# Mutating a minibinder against a bacterial Pleckstrin homology domain-containing protein

The target was a bacterial Pleckstrin homology domain-containing protein from Planococcaceae.

Target sequence: MDHLKLLSSITYIDTERSIEAGEMKVVETERNIDLYKDTLITPGTQFHVENVWDISYKSFSSEARLLYLHTHRGVLTYMIYTDPDKFVKTFKKLKNENY

Starting binder sequence: PSAVEKLYLEIISVIKALSKKNAKELKKIIVKQLEEAKTGDEFVDKAQDSIDELVKKTKSKEDKKLLLYVILLLKKYQGEIAKDISELKSLFNQ

This is the structural model for those sequences.
């Protein structure tokens, strides 16, 4: 029950390209990273929260930011255009409550 | 091909898809930052910041997407750039 309650969600822009028949195209798709009590879910994978060591970001002077998930499998990087502060604070509060 | 050769080919593909003005600016940024950076990590950090400045000046939505894609590529290949920056310099100066 508790692991099914969405605590926070952040939208990132997933970039896909095709270089077939000689012309490059970039397609942007909105996707979510969803945080639950015990689990962080991304498209294509999920992590136990204990295996996500930290979430941080780098802001650029444009509207873009890079969100970093520091996990046991390495750093995953996502392009975001929204303020990540609520998502990051929710994650850190969750980590403090569990440890 | 090597990881930095793959990165080079991806960036060349972006340059071909960009407007002529932004293609020239992106190539200039990369060559300049490769010349000036003392480490691969410094190159990635400074190149990303310079490309972001170009994103701010760009009105074309398609060019913005392409430039932001390069920012992501530089992060993706950052470890390989740090190891093989001399090869990357050679590719962009040929």
């Amino acid at each position: 029950m508790d692991h099914l309650k969405l605590l926070s969600s952040i939208t990132y822009i997933d970039t896909e390209r095709s270089i077939e028949a000689g012309e490059m195209k970039v397609v942007e798709t909105e996707r979510n990273i969803d945080l639950y009590k015990d689990t962080l879910i991304t498209p294509g994978t999920q992590f136990h929260v204990e295996n996500v060591w930290d979430i941080s970001y780098k802001s650029f002077s444009s509207e873009a930011r890079l969100l970093y998930l520091h996990t046991h499998r390495g750093v995953l990087t996502y392009m975001i255009y929204t303020d990540p502060d609520k998502f990051v604070k929710t994650f850190k509060k969750l980590k403090n409550e569990n440890y | 091909p090597s990881a930095v050769e793959k990165l080079y080919l991806e960036i060349i593909s972006v340059i071909k898809a960009l407007s002529k003005k932004n293609a020239k600016e992106l190539k200039k940024i990369i060559v300049k930052q490769l010349e000036e950076a003392k480490t691969g990590d410094e190159f990635v950090d400074k190149a990303q910041d310079s490309i972001d400045e170009l994103v701010k000046k760009t009105k074309s939505k398609e060019d913005k997407k392409l430039l932001l894609y390069v920012i992501l590529l530089l992060k993706k290949y950052q470890g390989e750039i740090a190891k093989d920056i001399s090869e990357l310099k050679s590719l962009f100066n040929q």

All structures and binding effects described here were predicted, and none was measured.

## 1. Tyr69Trp and Leu88Phe

Binder Tyr69, on helix 4, rested against target Thr15 and Met24, while Leu88, on helix 5, had no stable target contact. This candidate ranked far higher than the start and became the parent sequence.

Trp69 kept both contacts and added target Arg17 and Val26, while Phe88 stayed off the interface. The larger ring may have covered this patch better, but neither mutation was tried alone.

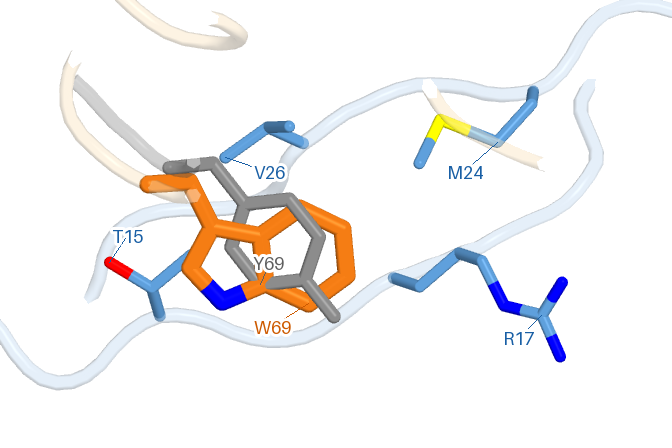
Tyr69Trp, with the old side chain gray, the new one orange, and target Thr15, Arg17, Met24 and Val26 blue. The close-ups each come from a single predicted structure, whose polar contacts are dashed; the text goes by what most predictions agree on, which may be fewer bonds.

## 2. Lys75Gly

Lys75, on binder helix 4, lay against target Leu66, Tyr68 and Thr77. Glycine was predicted to be helpful and joined the parent sequence.

Gly75 only grazed those residues, but binder Asp45 and Gln48 gained hydrogen bonds to target Lys58. Glycine usually costs helix stability, so relief of crowding or charge repulsion may have outweighed that cost.

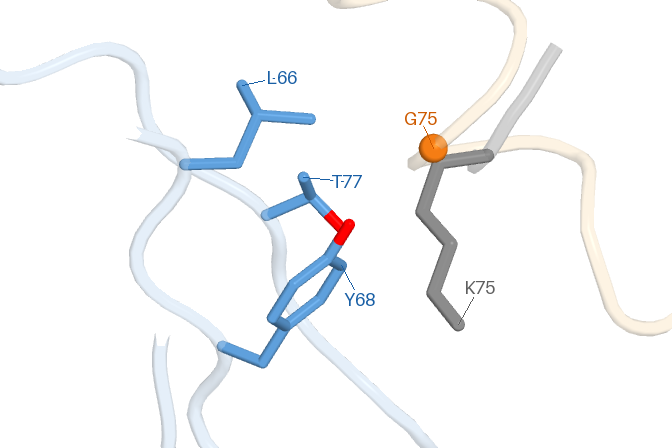
Lys75Gly beside target Leu66, Tyr68 and Thr77.

## 3. Leu9Lys and Ser13Glu

On binder helix 1, Leu9 had no lasting target contact, and Ser13 brushed target Arg17 and Met24. The pair ranked level with the parent sequence and was not kept. Lys9 remained off the interface, and Glu13 only skimmed Met24, forming no salt bridge with Arg17.

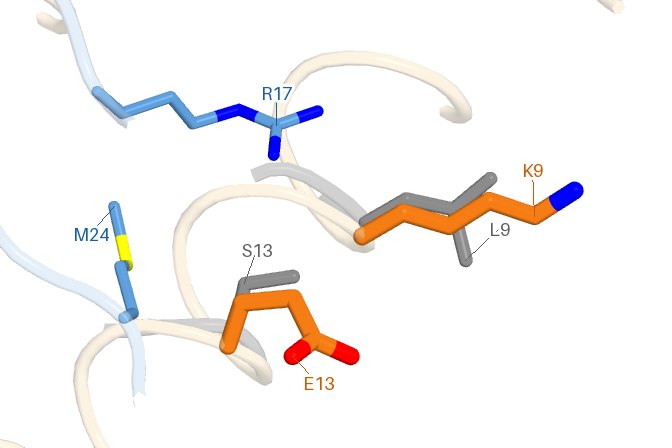
Ser13Glu and Leu9Lys, with target Arg17 and Met24.

## 4. Glu35Lys

Glu35, on binder helix 2, did not engage the target. Reversing its charge was predicted to be harmless, and the parent sequence stayed unchanged. Lysine found no partner either, which probably explained the tolerance.

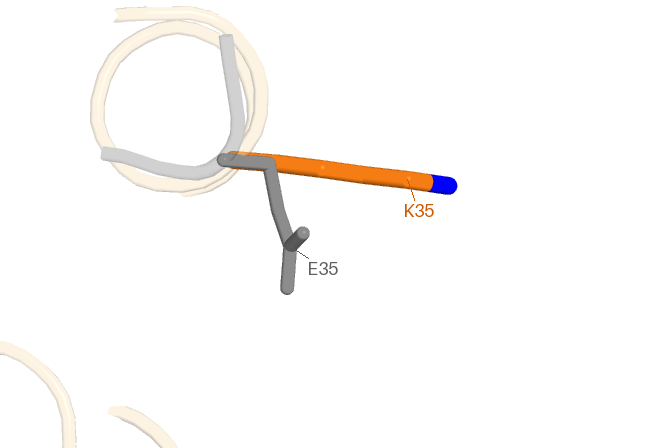
Glu35Lys, with no target residue near enough to draw.

## 5. Glu62Lys and Gln78Glu

On binder helix 4, Glu62 lightly touched target Lys25 and Val26, and Gln78 grazed target Tyr68. The candidate was computed to be neutral and was set aside.

Lys62 formed a salt bridge with target Glu23, while Glu78 remained marginal. A peripheral ion pair may have gained little in competition with water.

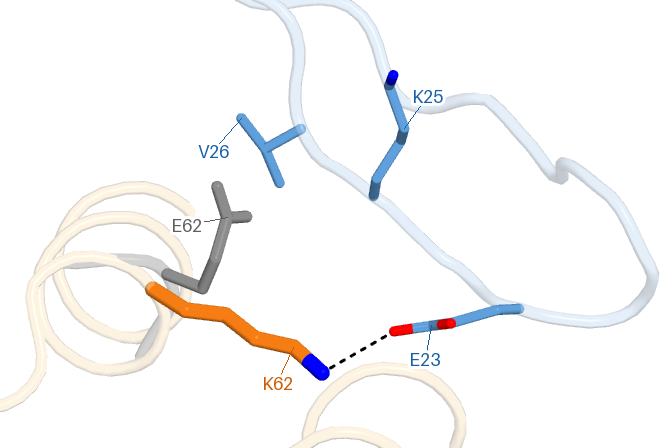
Glu62Lys near target Glu23, Lys25 and Val26.

## 6. Leu72Lys

Binder Leu72, on helix 4, sat against target Thr77, Tyr78 and Met79. Lysine was predicted to be harmful, so leucine stayed.

Lys72 touched target Leu66 and Thr77 instead, and binder Lys76 lost its hydrogen bond to the Thr77 backbone. A charge probably suited this largely nonpolar patch poorly.

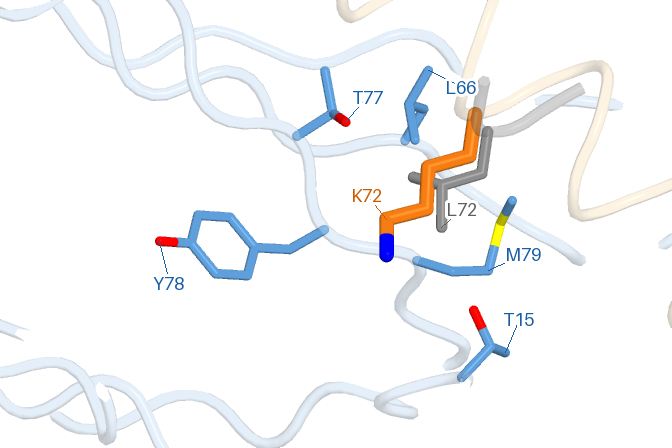
Leu72Lys among target Thr15, Leu66, Thr77, Tyr78 and Met79.

## 7. Gln48Phe and Tr&#112;69Ser

Binder Gln48, on helix 3, hydrogen-bonded to target Lys58 and touched Phe60; binder Trp69 covered target Thr15, Arg17, Met24 and Val26. The ranking hardly moved, and neither mutation was kept.

Phe48 lay against target Lys58, Phe60 and Leu66, while Ser69 made only faint contacts and binder Asp45 lost its bonds to Lys58. Gains and losses may have cancelled.

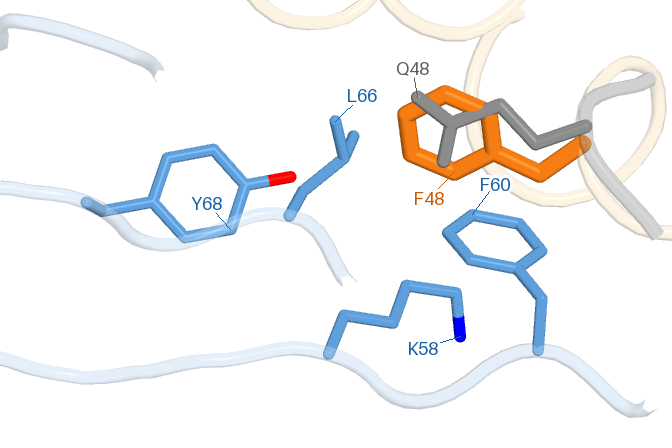
Gln48Phe with target Lys58, Phe60, Leu66 and Tyr68.

## 8. Trp69Met

Here binder Trp69, spanning target Thr15, Arg17, Met24 and Val26, was changed alone. Methionine was predicted to be harmless but was not adopted. It retained all those contacts except Met24, suggesting that a flexible nonpolar chain could stand in for the ring.

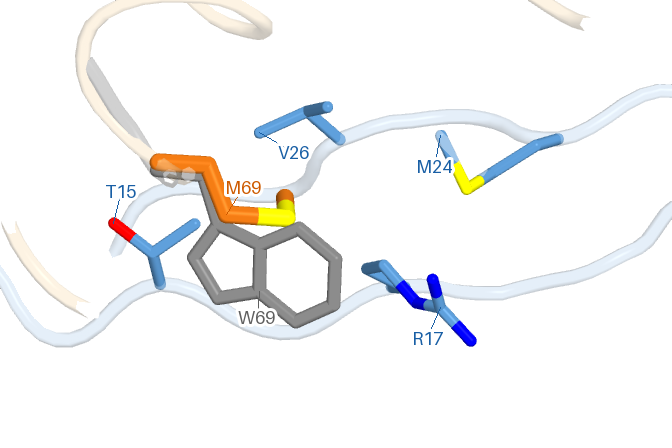
Trp69Met with target Thr15, Arg17, Met24 and Val26.

## 9. Ala17Tyr

Ala17, on binder helix 1, just reached target Met24. Tyrosine ranked about the same, so alanine remained.

Tyr17 contacted target Ile19, Glu23 and Met24, but binder Trp69 slipped off Met24 and binder Glu10 lost its packing against target Arg17. The ring seemingly traded old contacts for new ones.

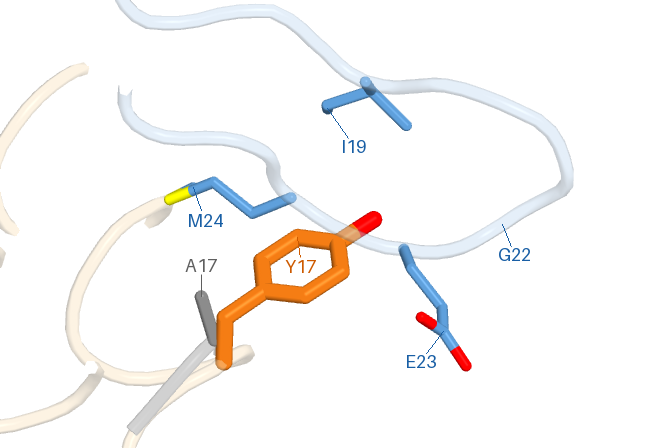
Ala17Tyr beside target Ile19, Gly22, Glu23 and Met24.

## 10. Asp45Gln and Asp52Tyr

On binder helix 3, Asp45 held target Lys58 through a salt bridge and a backbone hydrogen bond. Asp52 touched target Phe60 and hydrogen-bonded to the side chains and backbone of loop residues Ser61 and Ser62. The candidate was computed to be strongly unfavorable and was dropped.

It could not be placed reliably on the target. Losing both carboxylates plausibly removed key polar anchors, though each mutation's share was unknown.

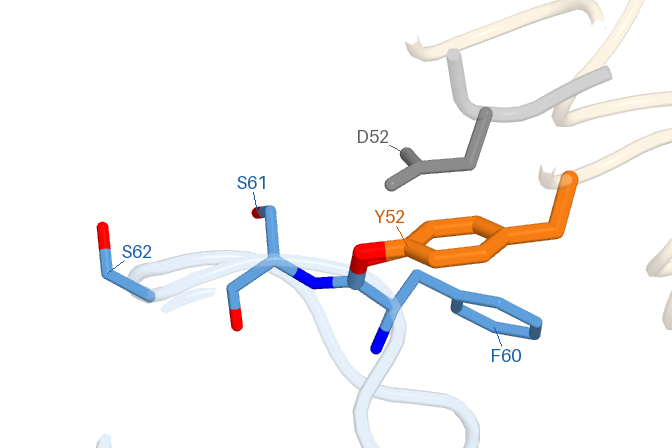
Asp52Tyr with target Phe60, Ser61 and Ser62.

## 11. Val55Met

Val55, on binder helix 3, made only glancing contact with target Ser62. Methionine ranked far lower and was discarded.

Met55 also just grazed Ser62, but binder Asp52 lost its hydrogen bonds and packing with that serine. The longer side chain may have disturbed the fit against the loop.

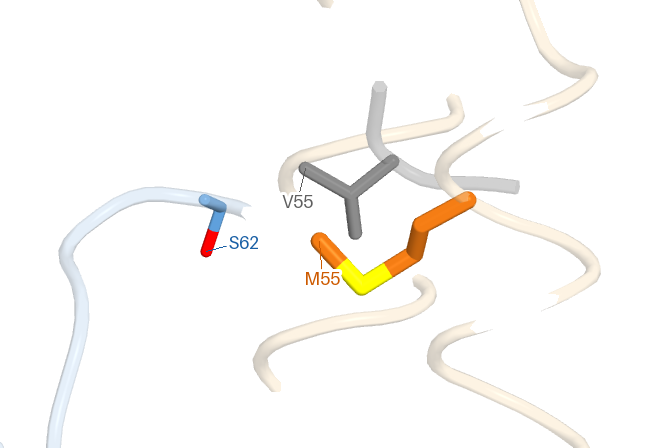
Val55Met next to target Ser62.

## 12. Ala17Gly and Lys65Arg

Binder Ala17 brushed target Met24, and binder Lys65, on helix 4, leaned on target Glu28. Together the mutations were predicted to be harmful and were not kept.

Arg65 gained a salt bridge with Glu28, while Gly17 lost touch with the target. These contacts did not readily explain the decline; glycine may have destabilized helix 1.

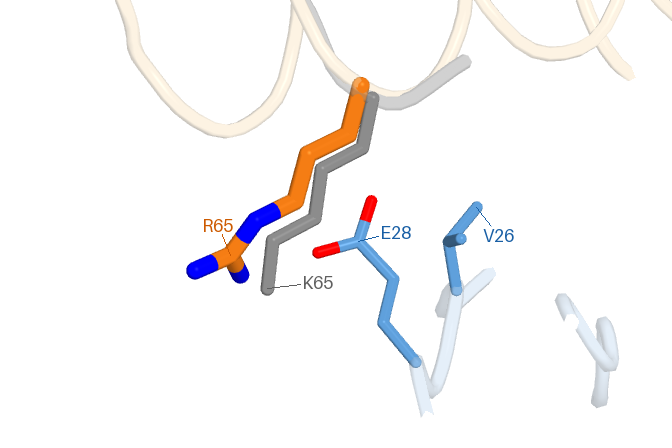
Lys65Arg near target Val26 and Glu28.

## 13. Gln48Trp

Binder Gln48 hydrogen-bonded to target Lys58 and rested on Phe60. Tryptophan was computed to be unfavorable, leaving the parent sequence in place.

Trp48 contacted target Lys58, Phe60 and Leu66, but Lys58 lost its hydrogen bonds to binder positions 45 and 48 and its salt bridge with binder Asp49. The added bulk apparently cost more in polar contacts than it returned in packing.

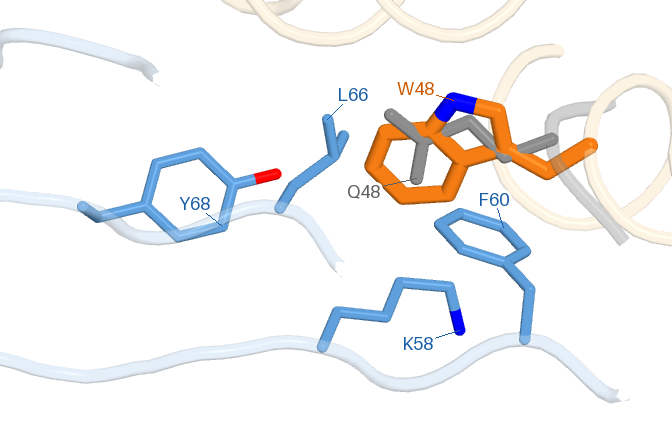
Gln48Trp among target Lys58, Phe60, Leu66 and Tyr68.

## 14. Leu68Pro and Leu72Asp

On binder helix 4, Leu68 skimmed target Ser62, Ala64, Met79 and Tyr81, while Leu72 pressed against target Thr77, Tyr78 and Met79. The candidate ranked far lower and was rejected.

No dependable binding arrangement emerged. Proline could have distorted the helix, and aspartate would have put a charge on a nonpolar patch; either might have sufficed.

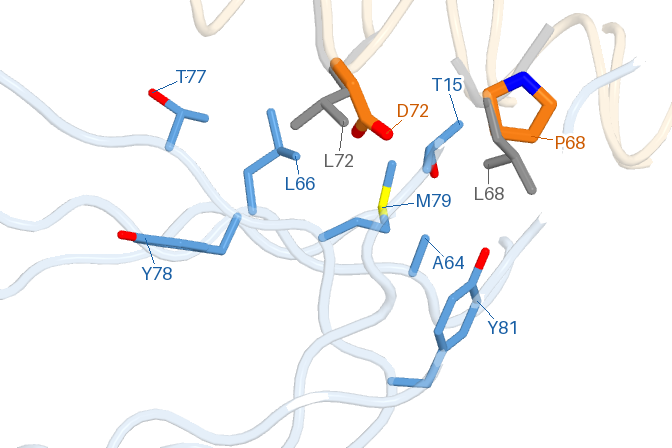
Leu72Asp and Leu68Pro laid onto the parent sequence's pose, with target residues including Ala64, Thr77, Tyr78, Met79 and Tyr81.

## 15. Ile71Tyr

Ile71, on binder helix 4, nestled against target Phe60 and Leu66. Tyrosine was predicted to be very harmful, so isoleucine stayed.

The model gave no reliable placement for this candidate. A large ring with a polar hydroxyl probably did not fit this hydrophobic site.

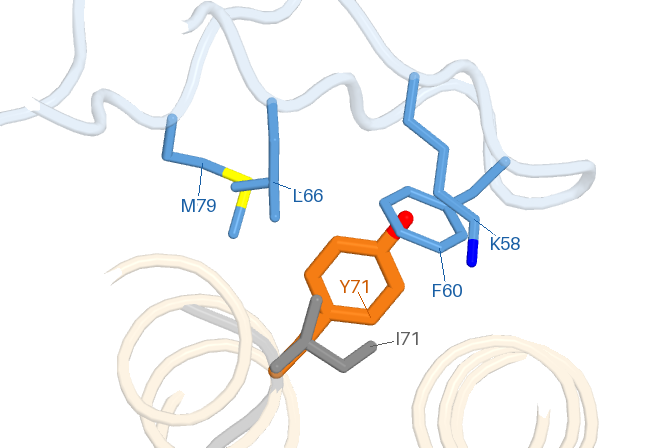
Ile71Tyr laid onto the parent sequence's pose, with target Lys58, Phe60, Leu66 and Met79.

## 16. Lys65Glu

Binder Lys65 lay against target Glu28. The charge reversal was computed to be unfavorable and was not carried forward.

Glu65 placed a negative charge near Glu28, making repulsion a likely cause. Binder Asp52 and Lys56 also lost some contacts with the target's serine loop.

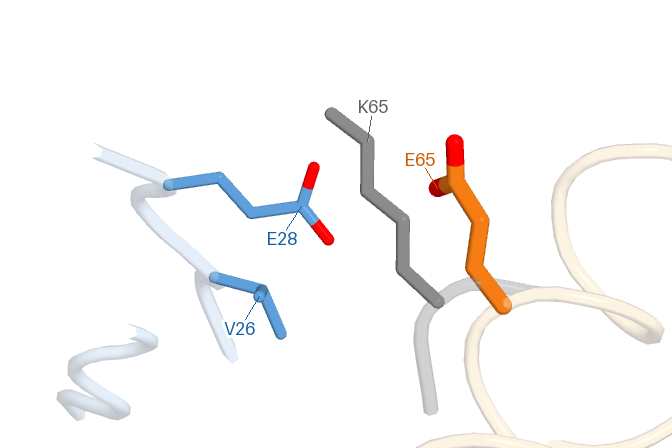
Lys65Glu beside target Val26 and Glu28.

## 17. Glu10Tyr and Gln48Val

Binder Glu10, on helix 1, formed a salt bridge with target Arg17, and binder Gln48 engaged target Lys58 and Phe60. This pair ranked lower and was dropped.

Tyr10 and Val48 touched the same partners, but without the salt bridge or the glutamine's hydrogen bond. Either polar loss could have contributed.

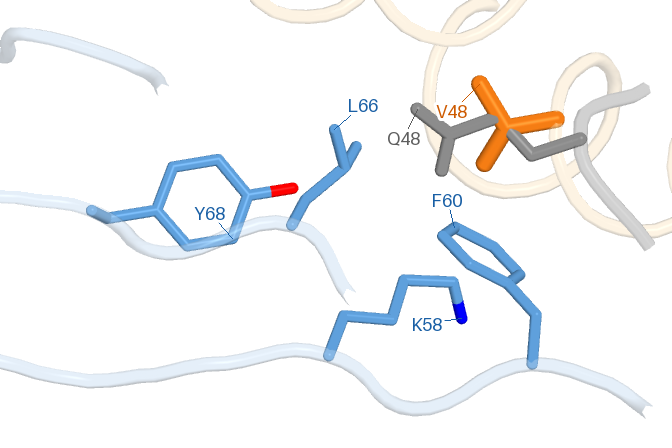
Gln48Val with target Lys58, Phe60, Leu66 and Tyr68.

## 18. Leu68Lys and Lys76Arg

On binder helix 4, Leu68 lightly touched target Ser62, Ala64, Met79 and Tyr81, and Lys76 hydrogen-bonded to the backbone of target Thr77. The mutations were predicted to be harmful and were not kept.

Lys68 gained a salt bridge with target Glu28 and a hydrogen bond to Tyr81, but Arg76 lost the backbone bond. That loss, with reduced packing on the serine loop, may have outweighed the gains.

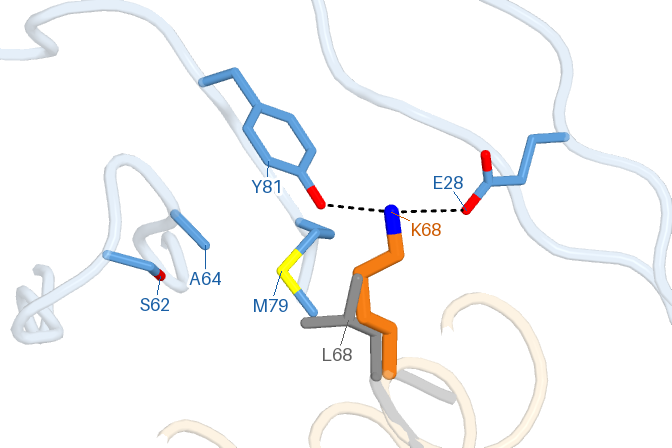
Leu68Lys among target Glu28, Ser62, Ala64, Met79 and Tyr81.

## The best design and what the predictions favored

Candidate 2, carrying Tyr69Trp, Lys75Gly and Leu88Phe, was the best overall. It ranked far higher than the start and had a confidently predicted interface.

Final binder sequence: PSAVEKLYLEIISVIKALSKKNAKELKKIIVKQLEEAKTGDEFVDKAQDSIDELVKKTKSKEDKKLLLWVILLLGKYQGEIAKDISEFKSLFNQ

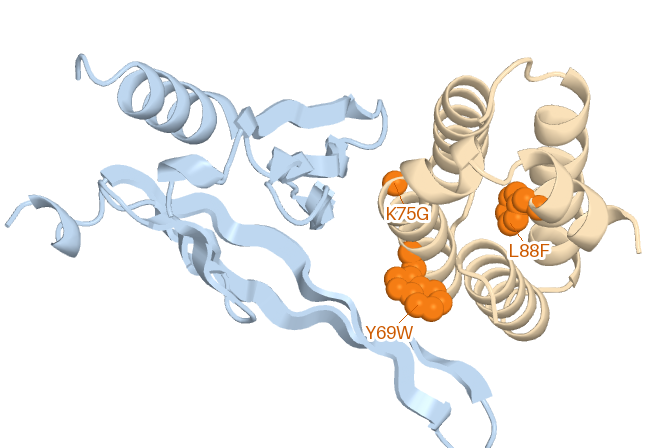
The final complex, with the target pale blue, the binder pale orange and the mutated side chains as orange spheres.

On binder helix 3, the predictions favored polar anchors: Asp45, Gln48 and Asp49 around target Lys58, and Asp52 and Lys56 on target Ser61 and Ser62. On helix 4, they favored aliphatic Ile71 and Leu72 against target Phe60, Leu66 and Thr77 to Met79. Binder position 69 accepted tryptophan or methionine, and glycine outranked lysine at 75. Binder Val14 and Leu66 covered target Met24 but were never varied. The favored design also paired binder Glu10, Lys65 and Lys76 with target Arg17, Glu28 and the Thr77 backbone, respectively.

In the binder, the predictions disfavored tryptophan at 48, methionine at 55, tyrosine at 71, a charge at 72, an acid at 65 and replacing Asp45 and Asp52 together. Preserving the existing anchors appeared to matter more than adding peripheral contacts or salt bridges.